# Side-chain chemistry of a minibinder against a Carnobacteriaceae post-transcriptional regulator

A surface that mixes aromatic and aliphatic side chains with charged ones poses a double problem: a binder must shield the nonpolar groups from water without stranding their polar neighbours. The target, a post-transcriptional regulator from Carnobacteriaceae (possibly one domain of it), presented such a site, built mostly from helices.

Target sequence: MANDSTPLFEKLEPWLNLKIQEFHTLGYQQITKEDLWHYLIYFSWKKAIPKHYYQQIRQVMTLTPNDYLDFASVEALISPASSLDDMDLKSLF

Starting 65-residue minibinder: QSEAEAREIREFQRRAMKLLKAAESGDDDELRRLLRKFRDSADRFSDSVQELVYLILDAVEEDIQ

In silico complex, binder last:
């Protein structure tokens, strides 16, 4: 089971719901709640997850579309299977 | 309607961020003041936002010692 991540996701889901509504209102309707979750787990919290729930909430609340999009563009560049056909990203570097 | 909901969410976020910053800074007097103020105003928010208010109050109170 994806055990430790699943209980944390459920605990943070109200805050992710609020954040994704904010992103969609700003015009970023293509970004999903799962996208934000992956950003948190694989980038923001790669080294360590904040120990306290209020710290986790704070990081979700301060997340901006630019923060996510910067991560997503780097991920597309270094992940050859997902970004090989995205010539505009690779050609720009 | 949609504008009123957006204003309510922005007010909630403003107050929540103040509270979270006080919790991070360790300013116990400011934290206690903000906790009391936020708790006293919680029932002025809609039901869905009230749930978020109580979640964040509990999160801060549980983890601060």
């Amino acid at each position: 089971m994806a055990n430790d991540s699943t209980p944390l996701f459920e605990k943070l889901e109200p805050w992710l719901n609020l954040k994704i509504q904010e992103f969609h209102t700003l015009g970023y309707q293509q970004i999903t709640k799962e996208d934000l979750w992956h950003y948190l787990i694989y980038f923001s919290w790669k080294k360590a997850i904040p120990k306290h729930y209020y710290q986790q909430i704070r990081q979700v609340m301060t997340l901006t579309p630019n923060d996510y999009l910067d991560f997503a563009s780097v991920e597309a560049l270094i992940s050859p299977a997902s970004s090989l056909d995205d010539m505009d990203l690779k050609s720009l570097f | 309607q949609s504008e009123a909901e957006a204003r309510e969410i922005r007010e909630f976020q403003r107050r929540a961020m103040k509270l979270l910053k006080a919790a991070e800074s360790g300013d116990d007097d400011e934290l206690r003041r903000l906790l009391r103020k936020f708790r006293d105003s919680a029932d002025r928010f809609s039901d869905s936002v009230q749930e978020l208010v109580y979640l964040i109050l509990d999160a801060v109170e549980e983890d601060i010692q």

Binder helices 1 and 3 lay against the site, and each design added edits to the best design so far. All structures were computed, and the consequences of the edits were judged from those predictions rather than measured.

## M17Y, L20D and V60T

With M17Y, L20D and V60T, predicted binding was far weaker than at the start, and no reliable complex emerged. Binder L20 had rested against target Y54 and R58, where a short, charged aspartate would probably replace its nonpolar surface poorly, although the other edits may have contributed.

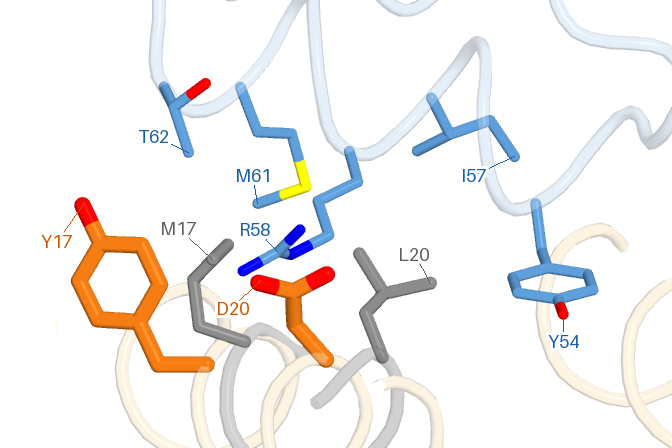
L20D and M17Y, overlaid on the earlier pose, near target Y54, R58 and M61, with old side chains gray, new ones orange and target residues blue. These views use one predicted model apiece and draw its polar contacts as dashes; the description keeps to bonds found in a majority of the models.

## L52I, V60M and I64V

L52I, V60M and I64V were predicted to be very damaging, leaving the binder's placement uncertain. Binder L52 had touched target W15, and binder V60 target Y54. All three replacements were hydrophobic, which suggests that shape mattered as well as polarity.

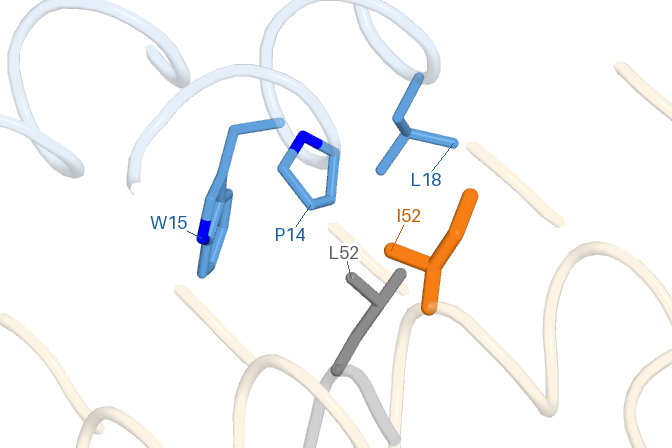
L52I beside target P14, W15 and L18.

## A6Q, I56L and D63E

A6Q, I56L and D63E were predicted to be advantageous and were carried forward. Binder Q6 grazed target T25, while L56 preserved the contacts with target W15 and I57. Binder E63 hydrogen-bonded to target H52, whereas the aspartate had bonded to the backbone of target Y53. Glutamate's longer reach may have helped, as may new hydrogen bonds from binder Q1 to target Q21 and T25.

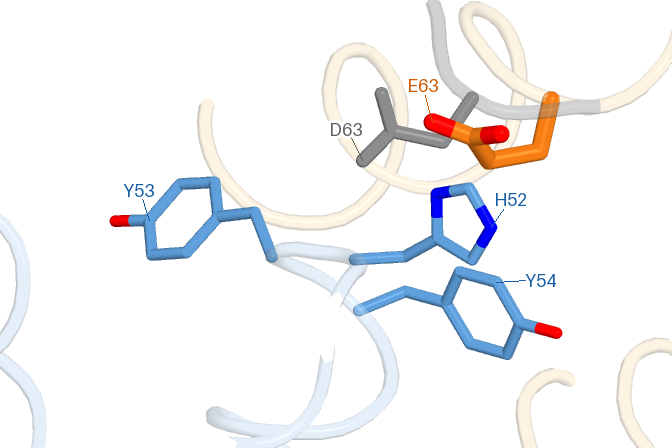
D63E beside target H52, Y53 and Y54.

## M17L, L52Q and L55F

Predicted binding became much weaker with M17L, L52Q and L55F. Binder L52 had covered target P14, W15 and L18, but glutamine retained only L18, plausibly because an amide suits this nonpolar patch badly. Binder F55 added contact with target W15, and residue 17 shifted from target T62 to M61.

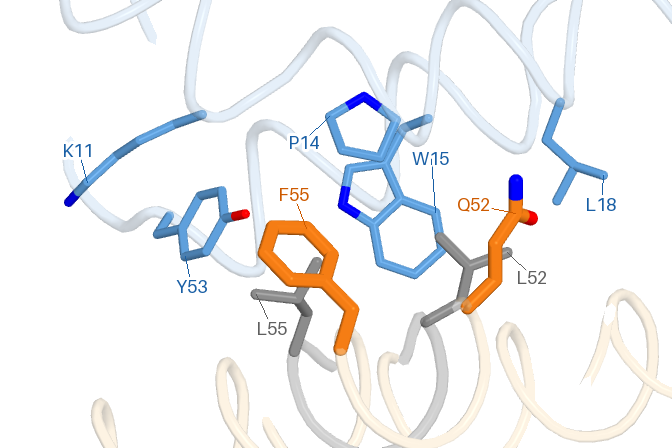
L55F and L52Q near target P14, W15 and L18.

## M17F, L52V, L56F and E63R

The design carrying M17F, L52V, L56F and E63R had far weaker predicted binding and could not be placed reliably. Phenylalanine may have crowded the space that binder L56 occupied against target W15 and I57, while arginine reversed the charge beside target H52.

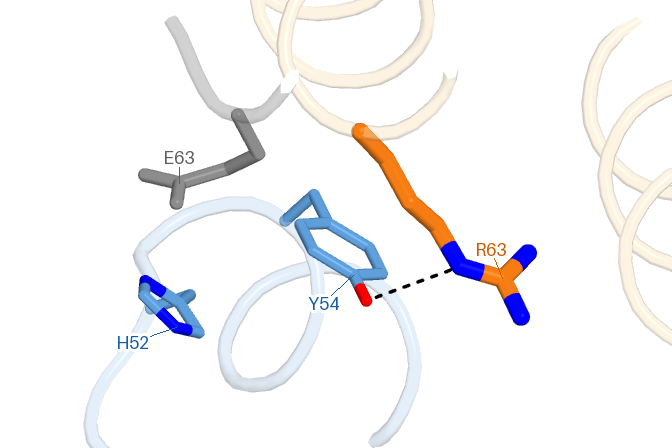
E63R beside target H52 and Y54.

## I9A, M17I, K21N and A59V

I9A, M17I, K21N and A59V gave stronger predicted binding, and all four entered the best design so far. Binder I17 touched target M61 as well as T62, and N21 hydrogen-bonded to target R58, where lysine had made no lasting contact. Binder V59 set a larger nonpolar group against target Y53 and Y54, while A9 nearly withdrew from target L18. A closer fit along the target helix bearing R58 is a plausible explanation, though no edit was isolated.

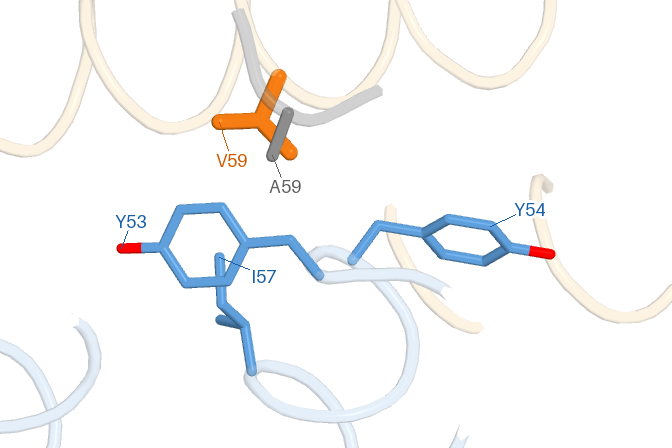
A59V beside target Y53, Y54 and I57.

## Q6H, L55V and I64M

Q6H, L55V and I64M were predicted to be damaging. Binder H6 still met target T25, and V55 still met target W15. Binder residue 64 lost target Y54, and E63 lost the hydrogen bonds it had been making to the backbone of target Y53 and Y54. The smaller valine may have covered the tryptophan less well, but the contacts did not identify a cause.

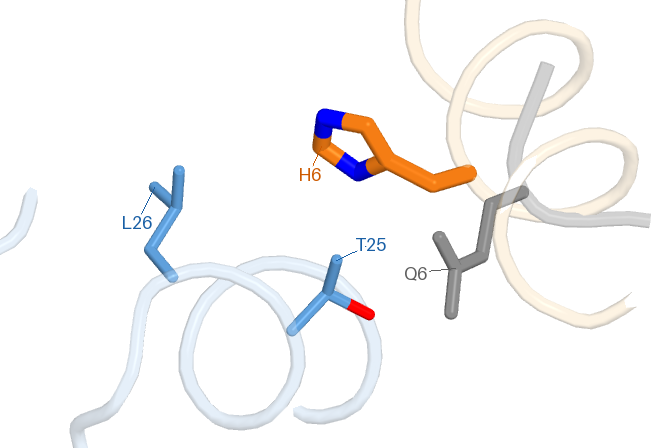
Q6H beside target T25 and L26.

## Q1T, L20I, E63Y and I64Y

Together, Q1T, L20I, E63Y and I64Y made predicted binding much weaker. Binder L20 had spanned target Y54, I57, R58 and M61; isoleucine, which branches closer to the backbone, missed M61. Binder Y63 hydrogen-bonded to target Y54 but lacked glutamate's backbone bonds, and residues 1 and 64 disengaged. These losses may have acted cumulatively.

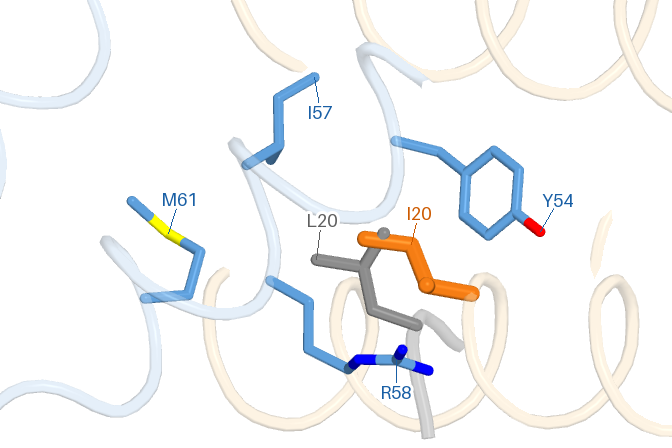
L20I among target Y54, I57, R58 and M61.

## Q1S, Q13R, L31V and I64L

Q1S, Q13R, L31V and I64L were predicted to be tolerated, with little change, and were not kept. Binder R13 replaced a hydrogen bond to target E22 with a salt bridge but left target L18. Binder S1 lost the bond to target Q21, L64 lost target Y54, and residue 31 remained outside the interface. The lost contacts were perhaps minor, or offset by the charge pair.

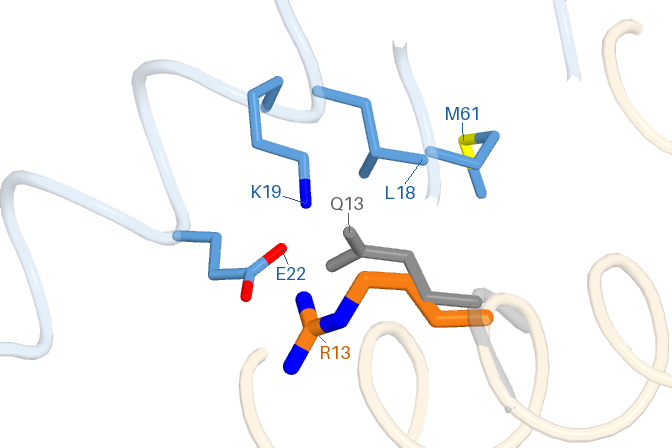
Q13R near target L18, E22 and M61.

## N21F, L52F, L56N and I64N

Predicted binding was far weaker after N21F, L52F, L56N and I64N, with no dependable binding geometry. Binder L52 and L56 had both lain against target W15, so a bulky ring and a polar amide could have disrupted that cluster. Phenylalanine also lacked the amide of binder N21, which had bonded to target R58.

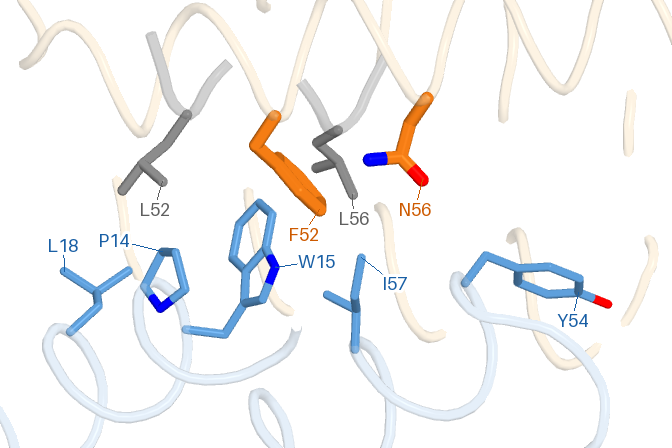
L52F and L56N, overlaid on the earlier pose, near target W15, L18 and I57.

## Q1R, F12W, A23V and E63D

Q1R, F12W, A23V and E63D were predicted to be strongly damaging. The larger binder W12 and V23 kept their partners, whereas R1 lost target Q21. Binder D63 touched only target Y54, giving up target H52, Y53 and the backbone bonds. Aspartate may have been too short here, although crowding by the enlarged residues remained possible.

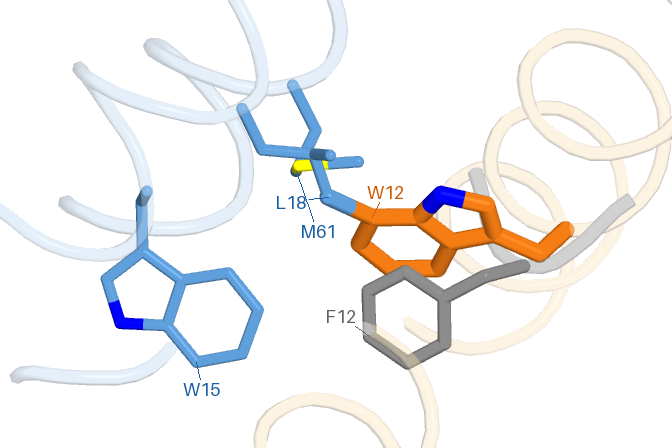
F12W among target W15, L18 and M61.

## Q13R, E24Q and I64L

Q13R, E24Q and I64L left predicted binding essentially unchanged, so the best design so far stood. Binder R13 again paired with target E22, while Q24 stayed against target R58 without glutamate's hydrogen bonds to target Y54 and Q55. Binder residue 64 disengaged and E63 lost its bonds to the target backbone, suggesting that these interactions were not indispensable.

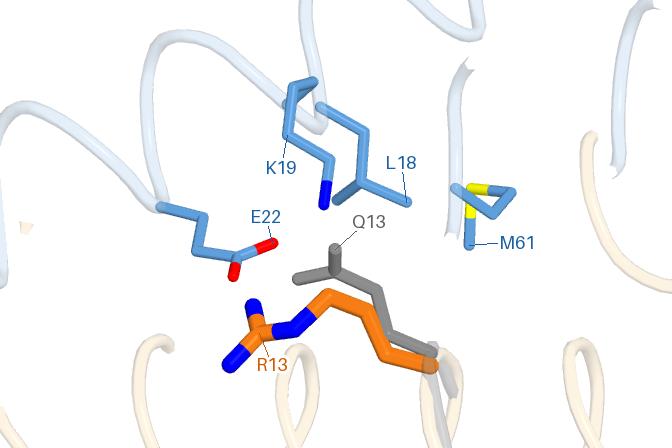
Q13R with target L18, K19, E22 and M61.

## Q13F, L56I, V60W and I64L

The combination of Q13F, L56I, V60W and I64L produced much weaker predicted binding and no trustworthy complex. Phenylalanine could not reproduce the hydrogen bond from binder Q13 to target E22. Tryptophan may also have been too large where binder V60 had only brushed target Y54.

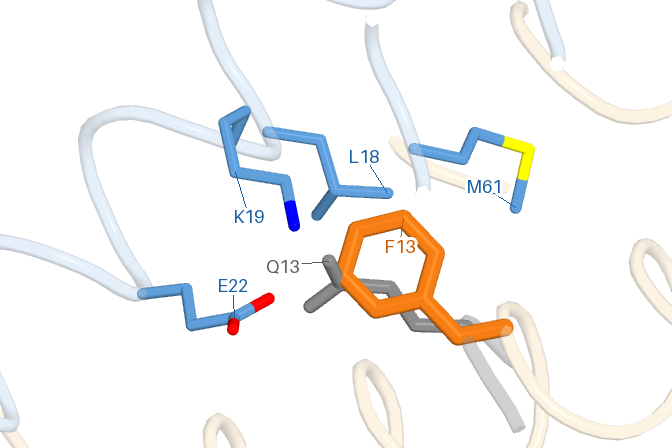
Q13F near target L18, E22 and M61.

## A9Q, I17Y, N21F and E63F

A9Q, I17Y, N21F and E63F were predicted to be highly damaging. Binder Q9 gained a hydrogen bond to target Q21, but Y17 lost target M61 and F21 lost target R58. Binder F63 stayed against target H52 and Y54 without hydrogen bonding. Aromatic rings seemed, collectively, poor substitutes for these aliphatic and polar side chains.

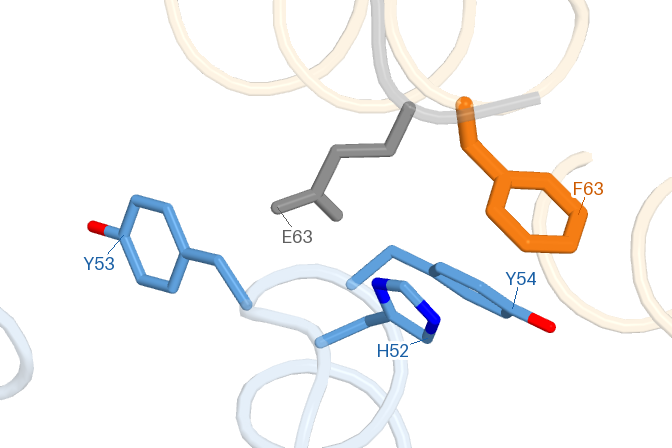
E63F beside target H52, Y53 and Y54.

## F12Y, I17K, L20F and V60P

With F12Y, I17K, L20F and V60P, predicted binding was far weaker and the binder's position unresolved. Proline may have distorted helix 3. Lysine also introduced charge where binder I17 had met target M61, and phenylalanine added bulk at the closely surrounded binder position 20.

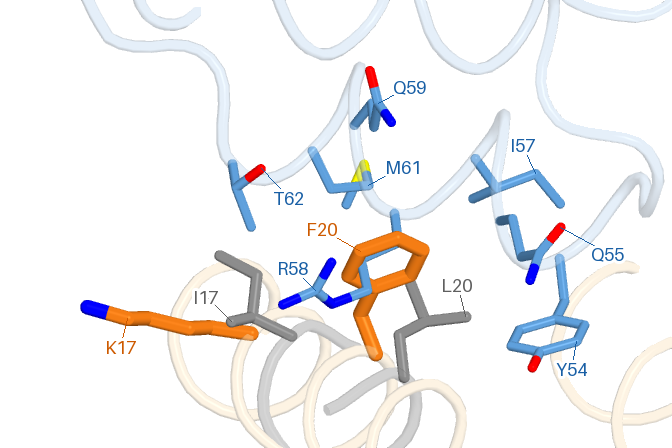
L20F and I17K, overlaid on the earlier pose, near target Y54, R58, M61 and T62.

## Q13R, E24Q and D29P

Q13R, E24Q and D29P were predicted to be tolerated but brought no clear gain and were not retained. Binder R13 formed its salt bridge with target E22, and Q24 touched only target R58. Binder position 29, on helix 2, made no steady target contact before or after, which may explain why proline was accepted.

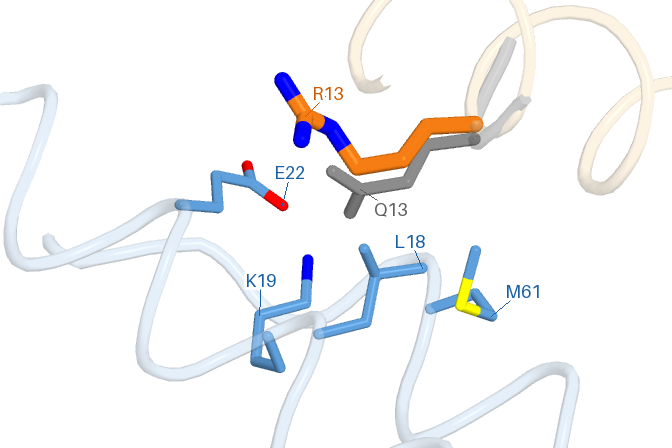
Q13R alongside target L18, K19, E22 and M61.

## Q13M, E24M and V59W

Q13M, E24M and V59W led to much weaker predicted binding. The methionines made nonpolar contacts but forfeited hydrogen bonds to target E22, Y54 and Q55. Binder W59 still met target Y53 and Y54, yet binder E63 lost target H52 and Y53, possibly displaced by the large indole one helical turn away.

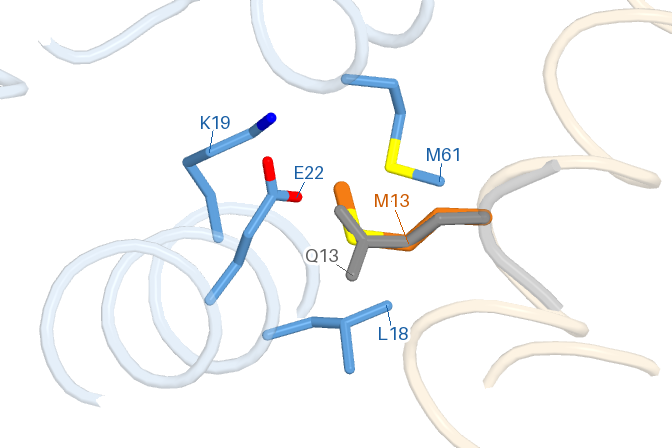
Q13M near target L18, K19, E22 and M61.

## A9N, F12N and N21R

A9N, F12N and N21R were predicted to be severely damaging, and no credible arrangement was found. Binder F12 had bridged target W15, L18 and M61, a surface that asparagine probably could not cover. The new arginine may also have been repelled by target R58.

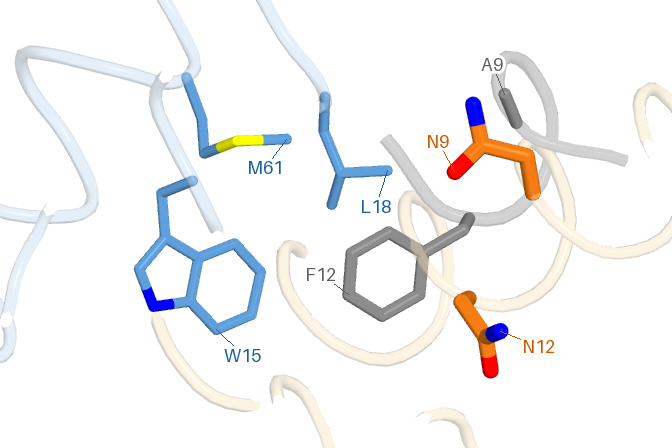
F12N and A9N near target W15, L18 and M61.

## A6Q, I9A, M17I, K21N, I56L, A59V and D63E together

The best design overall combined these seven edits. Its predicted binding was far stronger than that of the starting design, and its interface was modelled with confidence.

Final sequence: QSEAEQREAREFQRRAIKLLNAAESGDDDELRRLLRKFRDSADRFSDSVQELVYLLLDVVEEEIQ

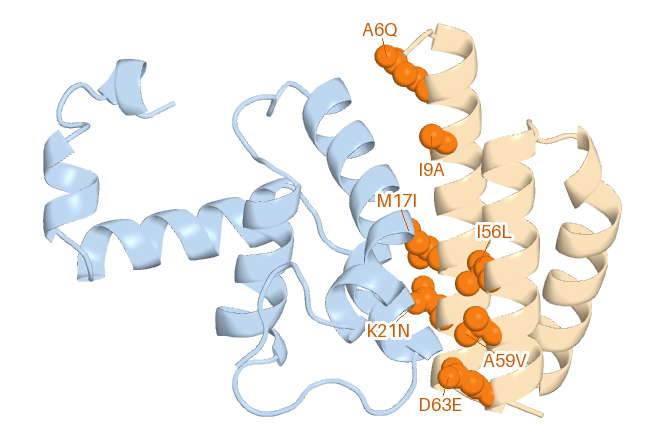
The final complex, with the target pale blue, the binder pale orange and side chains that differ from the start as orange spheres.

Because edits came in groups, the preferences of individual positions remain inferences. The predictions favored a closely fitted nonpolar core: binder F12 against target W15, L18 and M61; leucines at binder 52, 55 and 56 around target W15; binder I17 and L20 along the target surface from Y54 to T62; and compact binder A23 and V59 beside target Y54.

Around this core, they favored polar partners: glutamine or arginine at binder 13 for target E22, asparagine at 21 for target R58, glutamate or glutamine at 24, and glutamate at 63 beside target H52, Y53 and Y54. Binder positions 1, 29, 31 and 64 accepted some variation. The predictions disfavored designs that put polar groups in the core, placed large rings at binder 17, 20, 56, 59 or 60, or exchanged the surrounding hydrogen-bonding side chains for hydrophobic ones.